The target is isoprenyl transferase.

Target sequence: MTNHDNGTAGKAARRPERTVVPVDDDRSLPVPEHVAVILDGNRRWAEIHDVPVVDAYRLGATRVRELMVACDDARIPFVTVWALSKDNLRRGAASVRVIAEAVTAELVAMAETRRWRIRVLGSVADLPADAARTLREVVRTTEDCAGAVLNVAVAYSGRSDIAAAAAALLTGAQPAGLDVAEVEHRLVRGLSTAGQPDIDLLIRTAGEQRLSDFMLWQAAHAELYFTETLWPDFENKHFELALRWYGQRHRRYGE

Starting binder sequence: MFERLEAMAKNGTVETEEEFIQAFHDTVKELEEAGEFNDESIQRLIEILVMFLENAIEDKIRRLN

Co-folded model of the target and the binder:
């Protein structure tokens, strides 16, 4: 066991040795079961470094692989990333193609490791046809992988996700006397993340403090971690800080 | 039928989620009994549900600051 991961301290009690330091408390901090990340700041990073935007997206894609390795090490079984928003799709076909190529190339490389089950959420049909075919193949070839699940949200809309689930619930046969818990359960079964736990920790890079229509239902009870770090600069050390912060907020003894 | 549910959505918080879902269910039952459970009312219910969630999340973020 242990899904590690909690509290006020990380490792190693940084409390003064002259006071009693509860050593066992720091080693058992809980980790989230489902981490989500809004990958923001690629264009700003490219601008700051005076490089083509594709360089930022390529580096950002490798950060997703690094995140998955870190999550394996922390035994976090579910990860969701917002790779391509509807706003990205509005930037014109050439920009979309470059971004889609960077994302799909990394997902193919990740699929080849045989580690992670990769799923795509949102509207794959809005991507260039070759990218959509590649993503469908990545999904198919990784469906039996035993490692953590990676959900890649593409042209995702939380409003649309909820609308589809609610429409299915509201137009289906409903037995009289459904209680609140059963309504919620049926709604959850219709969401794109059905079968997975709700998001425990949601991280957004690049300084914006909002969800921007990402995972509205699934993140309603999530701990929200906002950082100024741009996504291409978000390394394992930044993720470790977010995990420590999460664990300190969910500290438990004896688990 | 929608006026009270919409008001709850506008003031939505994580803490009022259970009350909102119960009111949402009650509104569906009222629409069914009135013979008004149709595509238009379903679309309106979906809009109100989204409004609730957006407001509850924004309230939570506001409290972080």
């Amino acid at each position: 066991m242990t899904n590690h991961d909690n509290g006020t301290a990380g490792k190693a009690a940084r409390r003064p040795e002259r006071t009693v330091v509860p050593v066992d408390d720091d080693r058992s901090l809980p980790v989230p079961e489902h981490v989500a990340v809004i990958l923001d700041g690629n264009r700003r990073w490219a601008e700051i470094h005076d490089v083509p935007v594709v360089d930022a997206y390529r580096l950002g894609a490798t950060r997703v692989r690094e995140l998955m390795v870190a999550c394996d090490d922390a035994r976090i079984p579910f990860v969701t990333v917002w790779a391509l928003s509807k706003d990205n799709l509005r930037r014109g076909a050439a920009s979309v193609r470059v971004i889609a190529e960077a994302v799909t190339a990394e997902l193919v490389a990740m699929a080849e490791t045989r580690r992670w089950r990769i799923r795509v959420l949102g509207s794959v049909a809005d991507l260039p046809a070759d990218a959509a075919r590649t993503l469908r193949e990545v999904v198919r070839t990784t469906e039996d992988c035993a490692g953590a699940v990676l959900n890649v949200a593409v042209a995702y809309s939380g409003r649309s996700d909820i609308a589809a689930a609610a429409a299915a619930l509201l137009t289906g046969a409903q037995p009289a006397g459904l209680d609140v818990a059963e309504v919620e359960h049926r709604l959850v079964r219709g969401l794109s993340t059905a079968g997975q736990p709700d998001i425990d920790l949601l991280i957004r890079t690049a300084g914006e403090q909002r969800l921007s229509d990402f995972m509205l239902w699934q993140a309603a009870h999530a701990e929200l971690y906002f950082t100024e770090t741009l996504w291409p600069d978000f390394e394992n050390k930044h993720f470790e800080l977010a995990l420590r912060w999460y664990g300190q907020r969910h500290r438990r003894y004896g688990e | 039928m929608f006026e009270r549910l919409e008001a709850m959505a506008k003031n939505g918080t994580v803490e009022t989620e259970e009350e909102f879902i119960q009111a949402f269910h009650d509104t569906v039952k009222e629409l069914e009994e009135a013979g008004e459970f149709n595509d238009e009312s379903i679309q309106r219910l979906i809009e109100i549900l989204v409004m609730f969630l957006e407001n509850a999340i924004e309230d939570k973020i506001r409290r972080l600051n």

All structures and effects described here come from computational predictions assessed at the binding interface, not from measurements.

## Step 1: p.Ile21Ala

If p.Ile21Ala is applied to the binder, predicted binding stays flat. Ile21, in the binder's second helix, rests against target Val180, which the short alanine only grazes. That hydrophobic contact seems to contribute little, and the starting design remains the parent sequence, the one on which the next mutation is made.

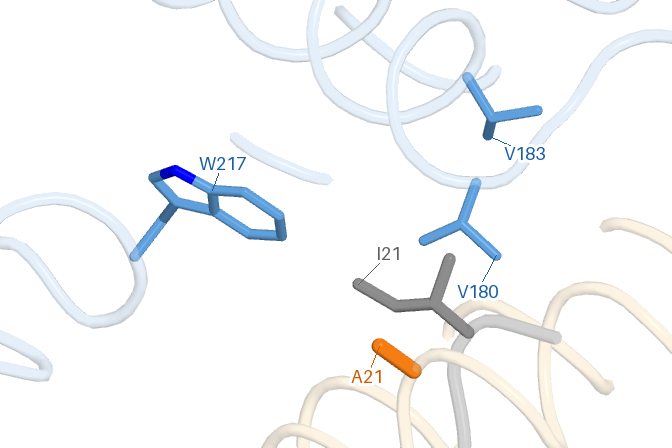
Binder p.Ile21Ala with target Val180, Val183 and Trp217; the old side chain is gray, the new one orange and the target's residues blue. Only one of the repeated predictions is pictured each time, with dashes for its possible hydrogen bonds; some don't hold up in repeat predictions, and the text doesn't count them.

## Step 2: p.Glu54Gln

One would expect the p.Glu54Gln variant to bind the target about as tightly as the parent sequence. In the binder's third helix, Glu54 forms a salt bridge with target Arg159 but also lies near the like-charged target Asp213. Neutral glutamine removes both interactions and keeps the contact with target Leu216, so the lost attraction and the relieved repulsion may cancel. Glu54 stays.

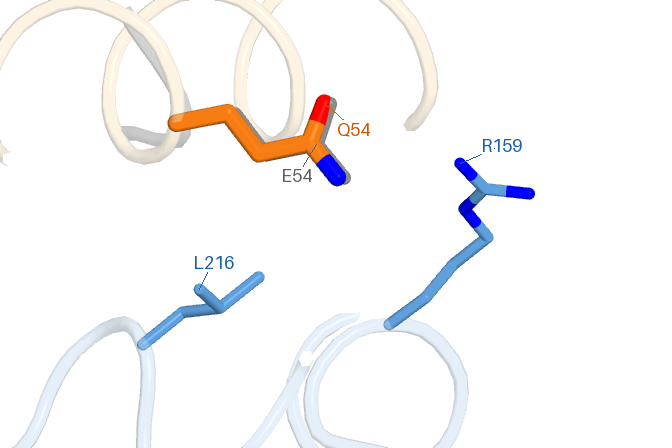
Binder p.Glu54Gln with target Arg159 and Leu216.

## Step 3: p.Lys60Tyr

For p.Lys60Tyr, the predicted call is reduced binding. Lys60, in the binder's third helix, hydrogen-bonds to the backbone of target Ala220 and Ala222 and lies against target Leu224. The tyrosine variant cannot be placed reliably, so its contacts are unknown. A rigid ring plausibly cannot reach the backbone as the flexible lysine does, and Lys60 is retained.

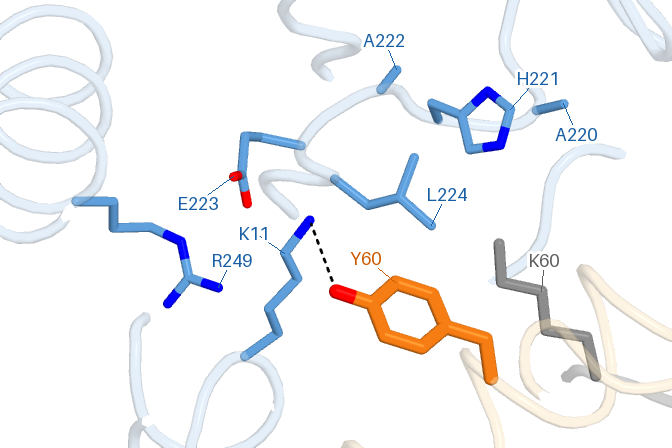
Binder p.Lys60Tyr with target residues including Ala220, Ala222 and Leu224.

## Step 4: p.Phe37Tyr

With p.Phe37Tyr on the binder, predicted binding is sharply up against the parent sequence. Phe37 sits in a binder loop and touches target Leu170. Tyrosine preserves that contact, reaches target Pro175 and hydrogen-bonds to the Leu170 backbone. Its added hydroxyl probably fixes the ring in place, giving a hydrophobic contact a polar anchor.

Elsewhere, binder Val14, Ile21 and His25 gain contacts with target His221, Trp217 and Ala176, respectively, while binder Glu54 leaves target Leu216 and binder Ile61 leaves target Gln209. This variant becomes the parent sequence.

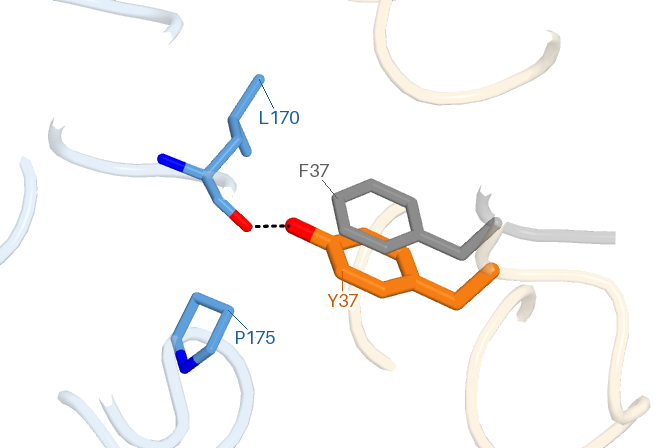
Binder p.Phe37Tyr with target Leu170 and Pro175.

## Step 5: p.Asn65Gln

In the prediction, p.Asn65Gln appears to be neutral. The binder's terminal Asn65 only brushes target Gln209 in the current parent sequence, whereas the longer glutamine makes a hydrogen bond to it. A bond at a chain end may be worth little, given the mobility of termini and competition from water. The mutation is not kept.

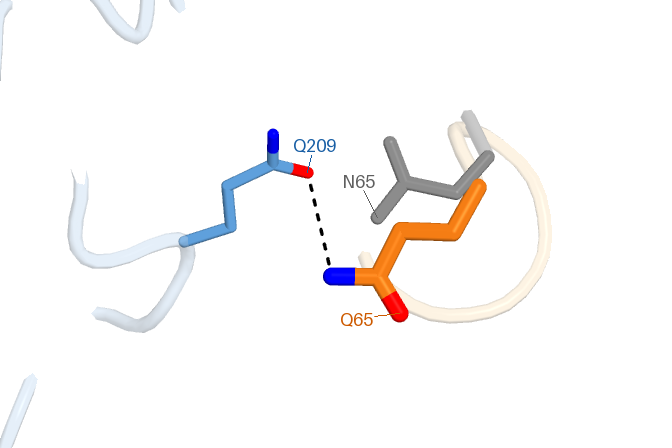
Binder p.Asn65Gln with target Gln209.

## Step 6: p.Ile21Leu

If the binder takes p.Ile21Leu, computed binding holds level. Binder Ile21 now touches both Val180 and Trp217 of the target, and leucine keeps only Trp217. Nearby, binder His25 trades its packing against target Ala176 for a hydrogen bond to that residue's backbone. As with alanine, the Val180 contact looks dispensable, and the parent sequence is unchanged.

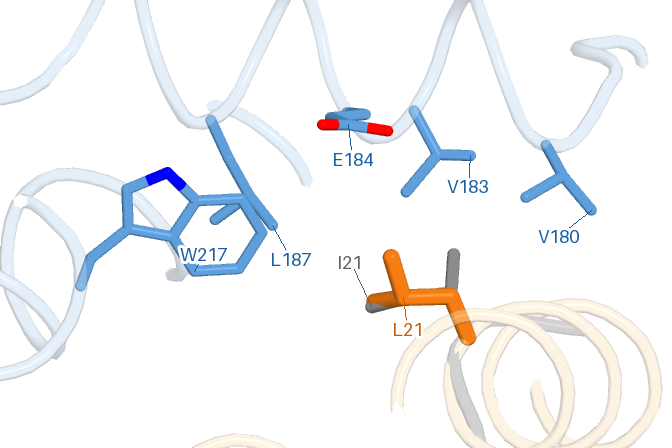
Binder p.Ile21Leu with target residues including Val180 and Trp217.

## Step 7: p.His25Asn

The p.His25Asn variant is expected to bind about as tightly as the parent sequence. His25, in the binder's second helix, hydrogen-bonds to the backbone of target Leu178 and nestles among target Ala176, Leu178, Val180 and Val183. Asparagine gives up the packing but preserves the bond, which suggests that the bond matters more. New contacts elsewhere, such as binder Ile21 with target Val183, may also compensate. His25 stays.

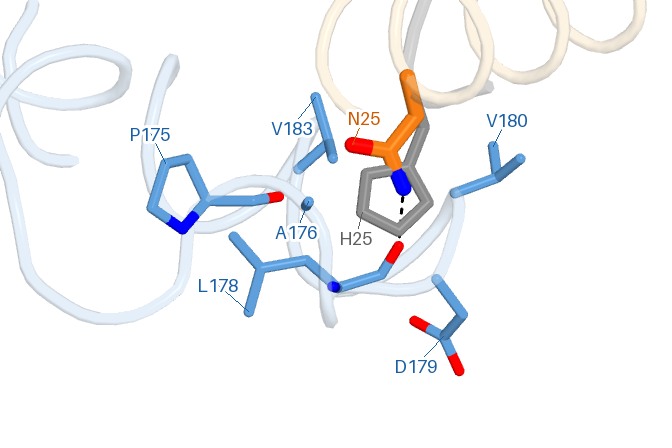
Binder p.His25Asn with target residues including Ala176, Leu178, Val180 and Val183.

## Step 8: p.Ile21Phe

The prediction for p.Ile21Phe is that it reduces binding. Phenylalanine keeps target Trp217 and loses target Val180, but leucine does the same without penalty. Here, however, the neighboring binder His25 also loses its packing against target Ala176 and Val183, with no new hydrogen bond in return. The bulky ring may disturb the seating of the second helix, and it is not carried forward.

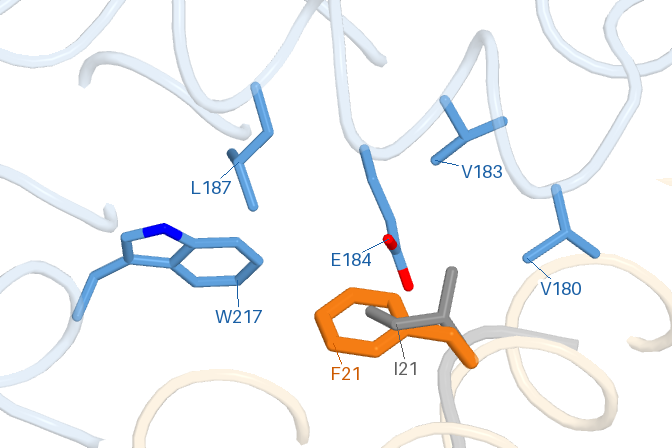
Binder p.Ile21Phe with target residues including Val180, Val183 and Trp217.

## Step 9: p.Tyr37Leu

With p.Tyr37Leu on the binder, modelled binding is far below that of the parent sequence. Leucine loses the hydrogen bond to the target Leu170 backbone and the contact with target Pro175, and it scarcely reaches Leu170 at all. Binder Phe24 also parts from Leu170, while binder Val28 shifts from Pro175 to Leu170. Hydrophobicity alone seems insufficient at this loop position, where both reach and a hydroxyl appear to count. Tyr37 is retained.

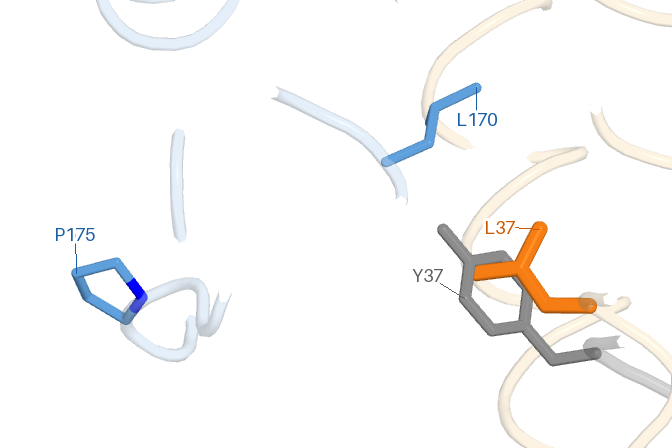
Binder p.Tyr37Leu with target Leu170 and Pro175.

## Step 10: p.Val28Ile

As modelled, p.Val28Ile appears to boost binding. Val28, in the binder's second helix, touches target Pro175 and Ala176. Isoleucine holds both and extends to target Leu170, probably filling a small hydrophobic gap with its extra carbon.

Binder Glu17 also gains a hydrogen bond to target Trp217, and binder Leu49 comes against the same residue. Binder His25 moves its packing from target Ala176 and Leu178 to Asp179, and binder Ile57 loses target Ala220. Ile28 joins Tyr37 in the parent sequence.

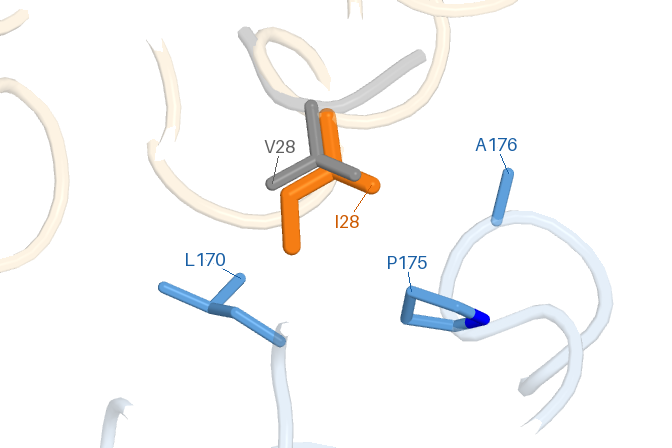
Binder p.Val28Ile with target Leu170, Pro175 and Ala176.

## Step 11: p.Leu45Val

If p.Leu45Val is applied, predicted binding falls steeply. Leu45 reaches from the binder's third helix to target Leu170, which the shorter valine hardly meets. Binder Ile46 picks up a Leu170 contact, but binder Glu17 and Leu49 lose target Trp217, and binder Gln22 loses target Val180. Shortening the side chain probably loosens the cluster around Leu170, and valine's lower helix propensity may add to the cost. Leu45 stays.

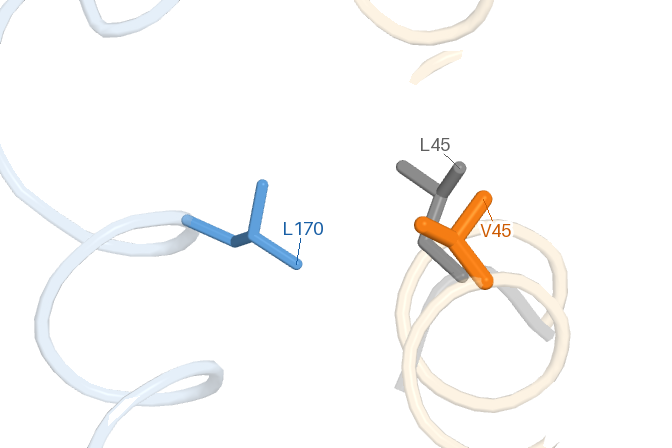
Binder p.Leu45Val with target Leu170.

## Step 12: p.Leu64Tyr

One would expect the p.Leu64Tyr variant to hold the target about as tightly as the parent sequence does. Near the end of the binder's third helix, Leu64 lies against target Leu224 and Phe226. Tyrosine keeps Leu224, exchanges Phe226 for target Trp245 and hydrogen-bonds to target Glu223, while binder Leu49 loses target Leu187. The gains and losses seem to balance, and the mutation is set aside.

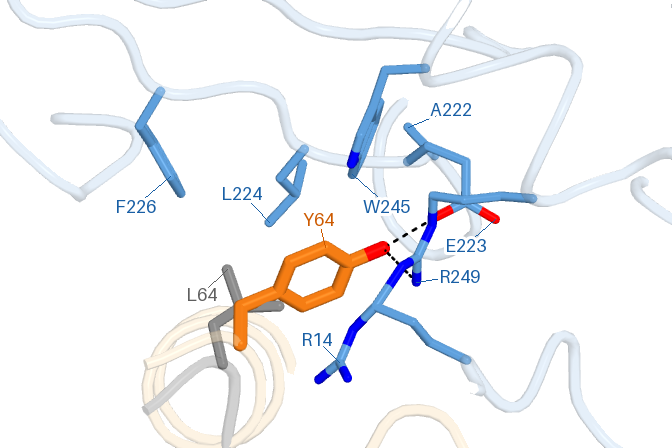
Binder p.Leu64Tyr with target residues including Glu223, Leu224, Phe226 and Trp245.

## Step 13: p.Glu32Val

For p.Glu32Val, the predicted call is no appreciable effect on binding. At this position in the binder's second helix, glutamate and valine both touch target Ala176. The contact apparently needs no charge and gains nothing from a more hydrophobic partner. The parent sequence keeps Glu32.

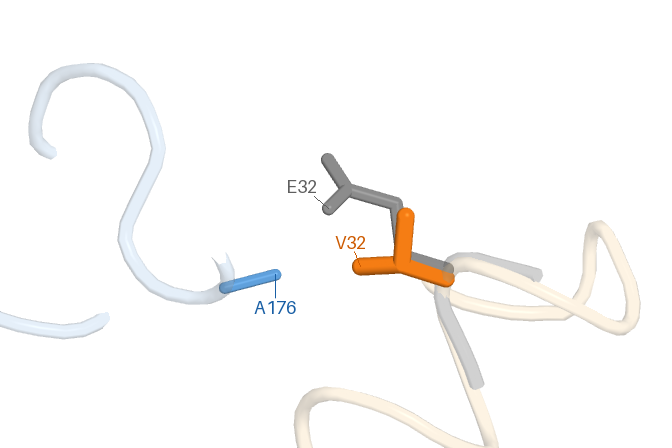
Binder p.Glu32Val with target Ala176.

## Step 14: p.His25Tyr

With p.His25Tyr on the binder, computed binding is sharply down against the parent sequence. The local contacts do not explain this: like histidine, tyrosine bonds to the target Leu178 backbone and touches target Asp179, Val180 and Val183, and it adds packing against Leu178. Farther away, binder Glu17 and Leu49 lose target Trp217, and binder Lys60 loses its packing against target Ala220. Since the smaller asparagine is tolerated, the larger ring may shift the binder on the target. His25 is retained.

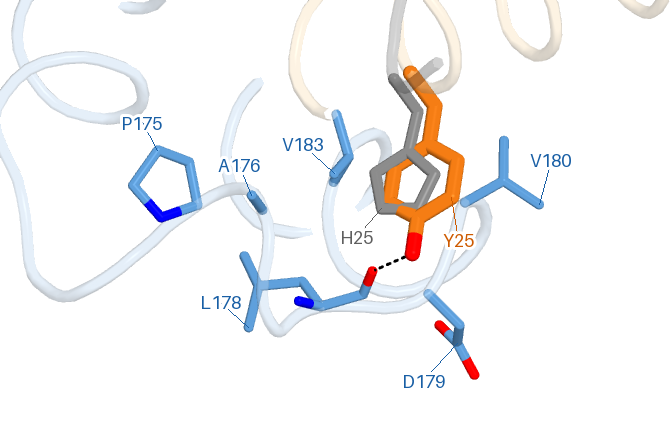
Binder p.His25Tyr with target residues including Leu178, Asp179, Val180 and Val183.

## Step 15: p.Leu53Phe

According to the prediction, p.Leu53Phe appears to strengthen binding. Leu53, in the binder's third helix, contacts target Ile162 and Trp217. Phenylalanine keeps both and adds target Leu216, while binder Val50 gains target Ala163. The broader ring probably covers this hydrophobic patch more fully, and binder Glu54 no longer lies close to the like-charged target Asp213. These changes seem to outweigh the loss of the Trp217 contacts made by binder Glu17 and Ile21. Phe53 enters the parent sequence.

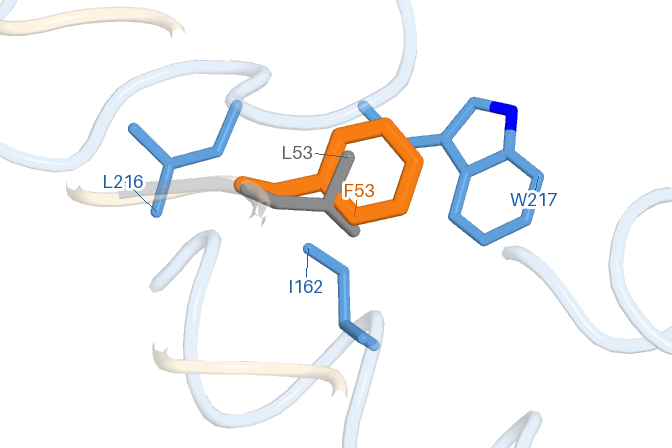
Binder p.Leu53Phe with target Ile162, Leu216 and Trp217.

## Step 16: p.Leu49Tyr

If p.Leu49Tyr is introduced, binding is predicted to drop greatly. Binder Leu49, a helical turn from Phe53, sits among target Ile162, Leu187 and Trp217. Tyrosine retains these and adds target Ala166, but Phe53 loses target Leu216 and binder Gln22 loses target Val180. The ring may crowd a site that is already filled, and its hydroxyl has no evident partner in these nonpolar surroundings. Leu49 stays.

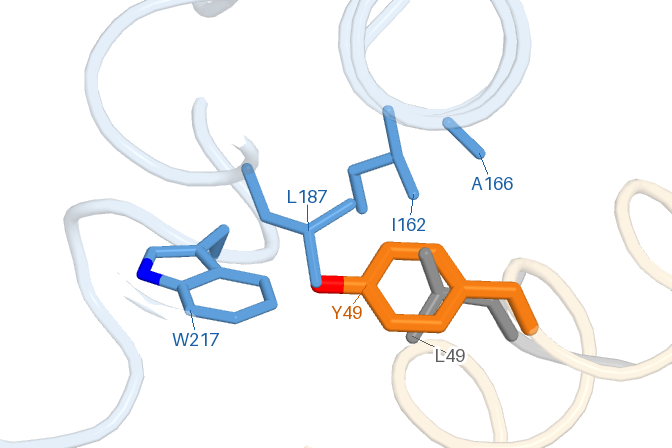
Binder p.Leu49Tyr with target Ile162, Ala166, Leu187 and Trp217.

## Step 17: p.Glu18Ser

The p.Glu18Ser variant would be expected to bind about as tightly as the parent sequence. Neither glutamate nor serine makes a lasting contact with the target from this position in the binder's second helix, which probably accounts for the indifference. The mutation is not adopted.

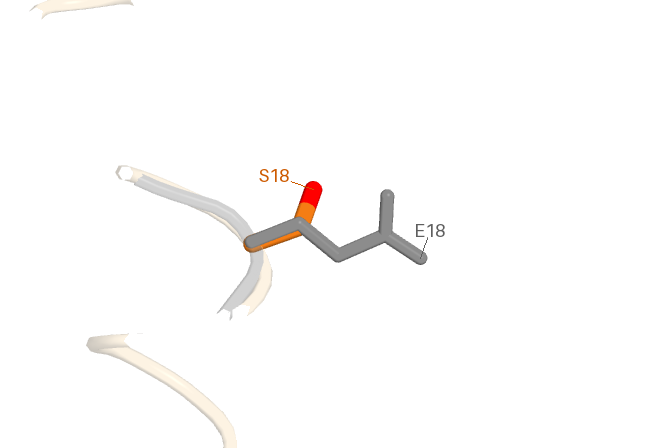
Binder p.Glu18Ser, with no target residue near enough to be drawn.

## The final design

The best design overall carries p.Val28Ile, p.Phe37Tyr and p.Leu53Phe. Its interface is modelled with confidence, and its predicted binding is far better than that of the starting design.

Final binder sequence: MFERLEAMAKNGTVETEEEFIQAFHDTIKELEEAGEYNDESIQRLIEILVMFFENAIEDKIRRLN

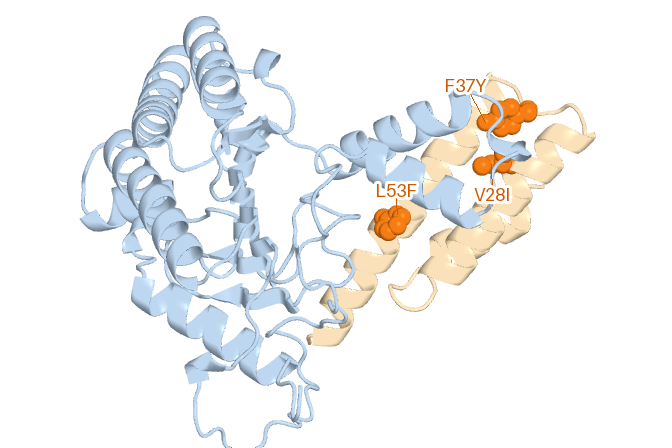
The whole final complex, with the target pale blue, the binder pale orange and the changed binder side chains Ile28, Tyr37 and Phe53 as orange spheres.

## What the target wants from a binder

The predictions favor close coverage of two hydrophobic patches. Around target Leu170 and Pro175, they prefer a tyrosine at binder position 37 that both packs and bonds to the backbone, supported by isoleucine at 28 and leucine at 45. Around target Ile162, Leu216 and Trp217, they prefer phenylalanine at binder position 53 beside leucine at 49. The polar contacts that seem most useful are made to the target's backbone: besides Tyr37, these come from lysine at binder position 60 and a compact residue, histidine or asparagine, at 25.

Binder positions 18, 32, 54, 64 and 65 tolerate the substitutions tried, and position 21 accepts alanine or leucine. The predictions disfavor shortening the binder side chains that reach target Leu170, as with leucine at 37 or valine at 45. They also disfavor phenylalanine at binder position 21 and tyrosine at 25, 49 or 60. A larger side chain appears to help only where there is room for it, and added local contacts do not by themselves mean stronger predicted binding.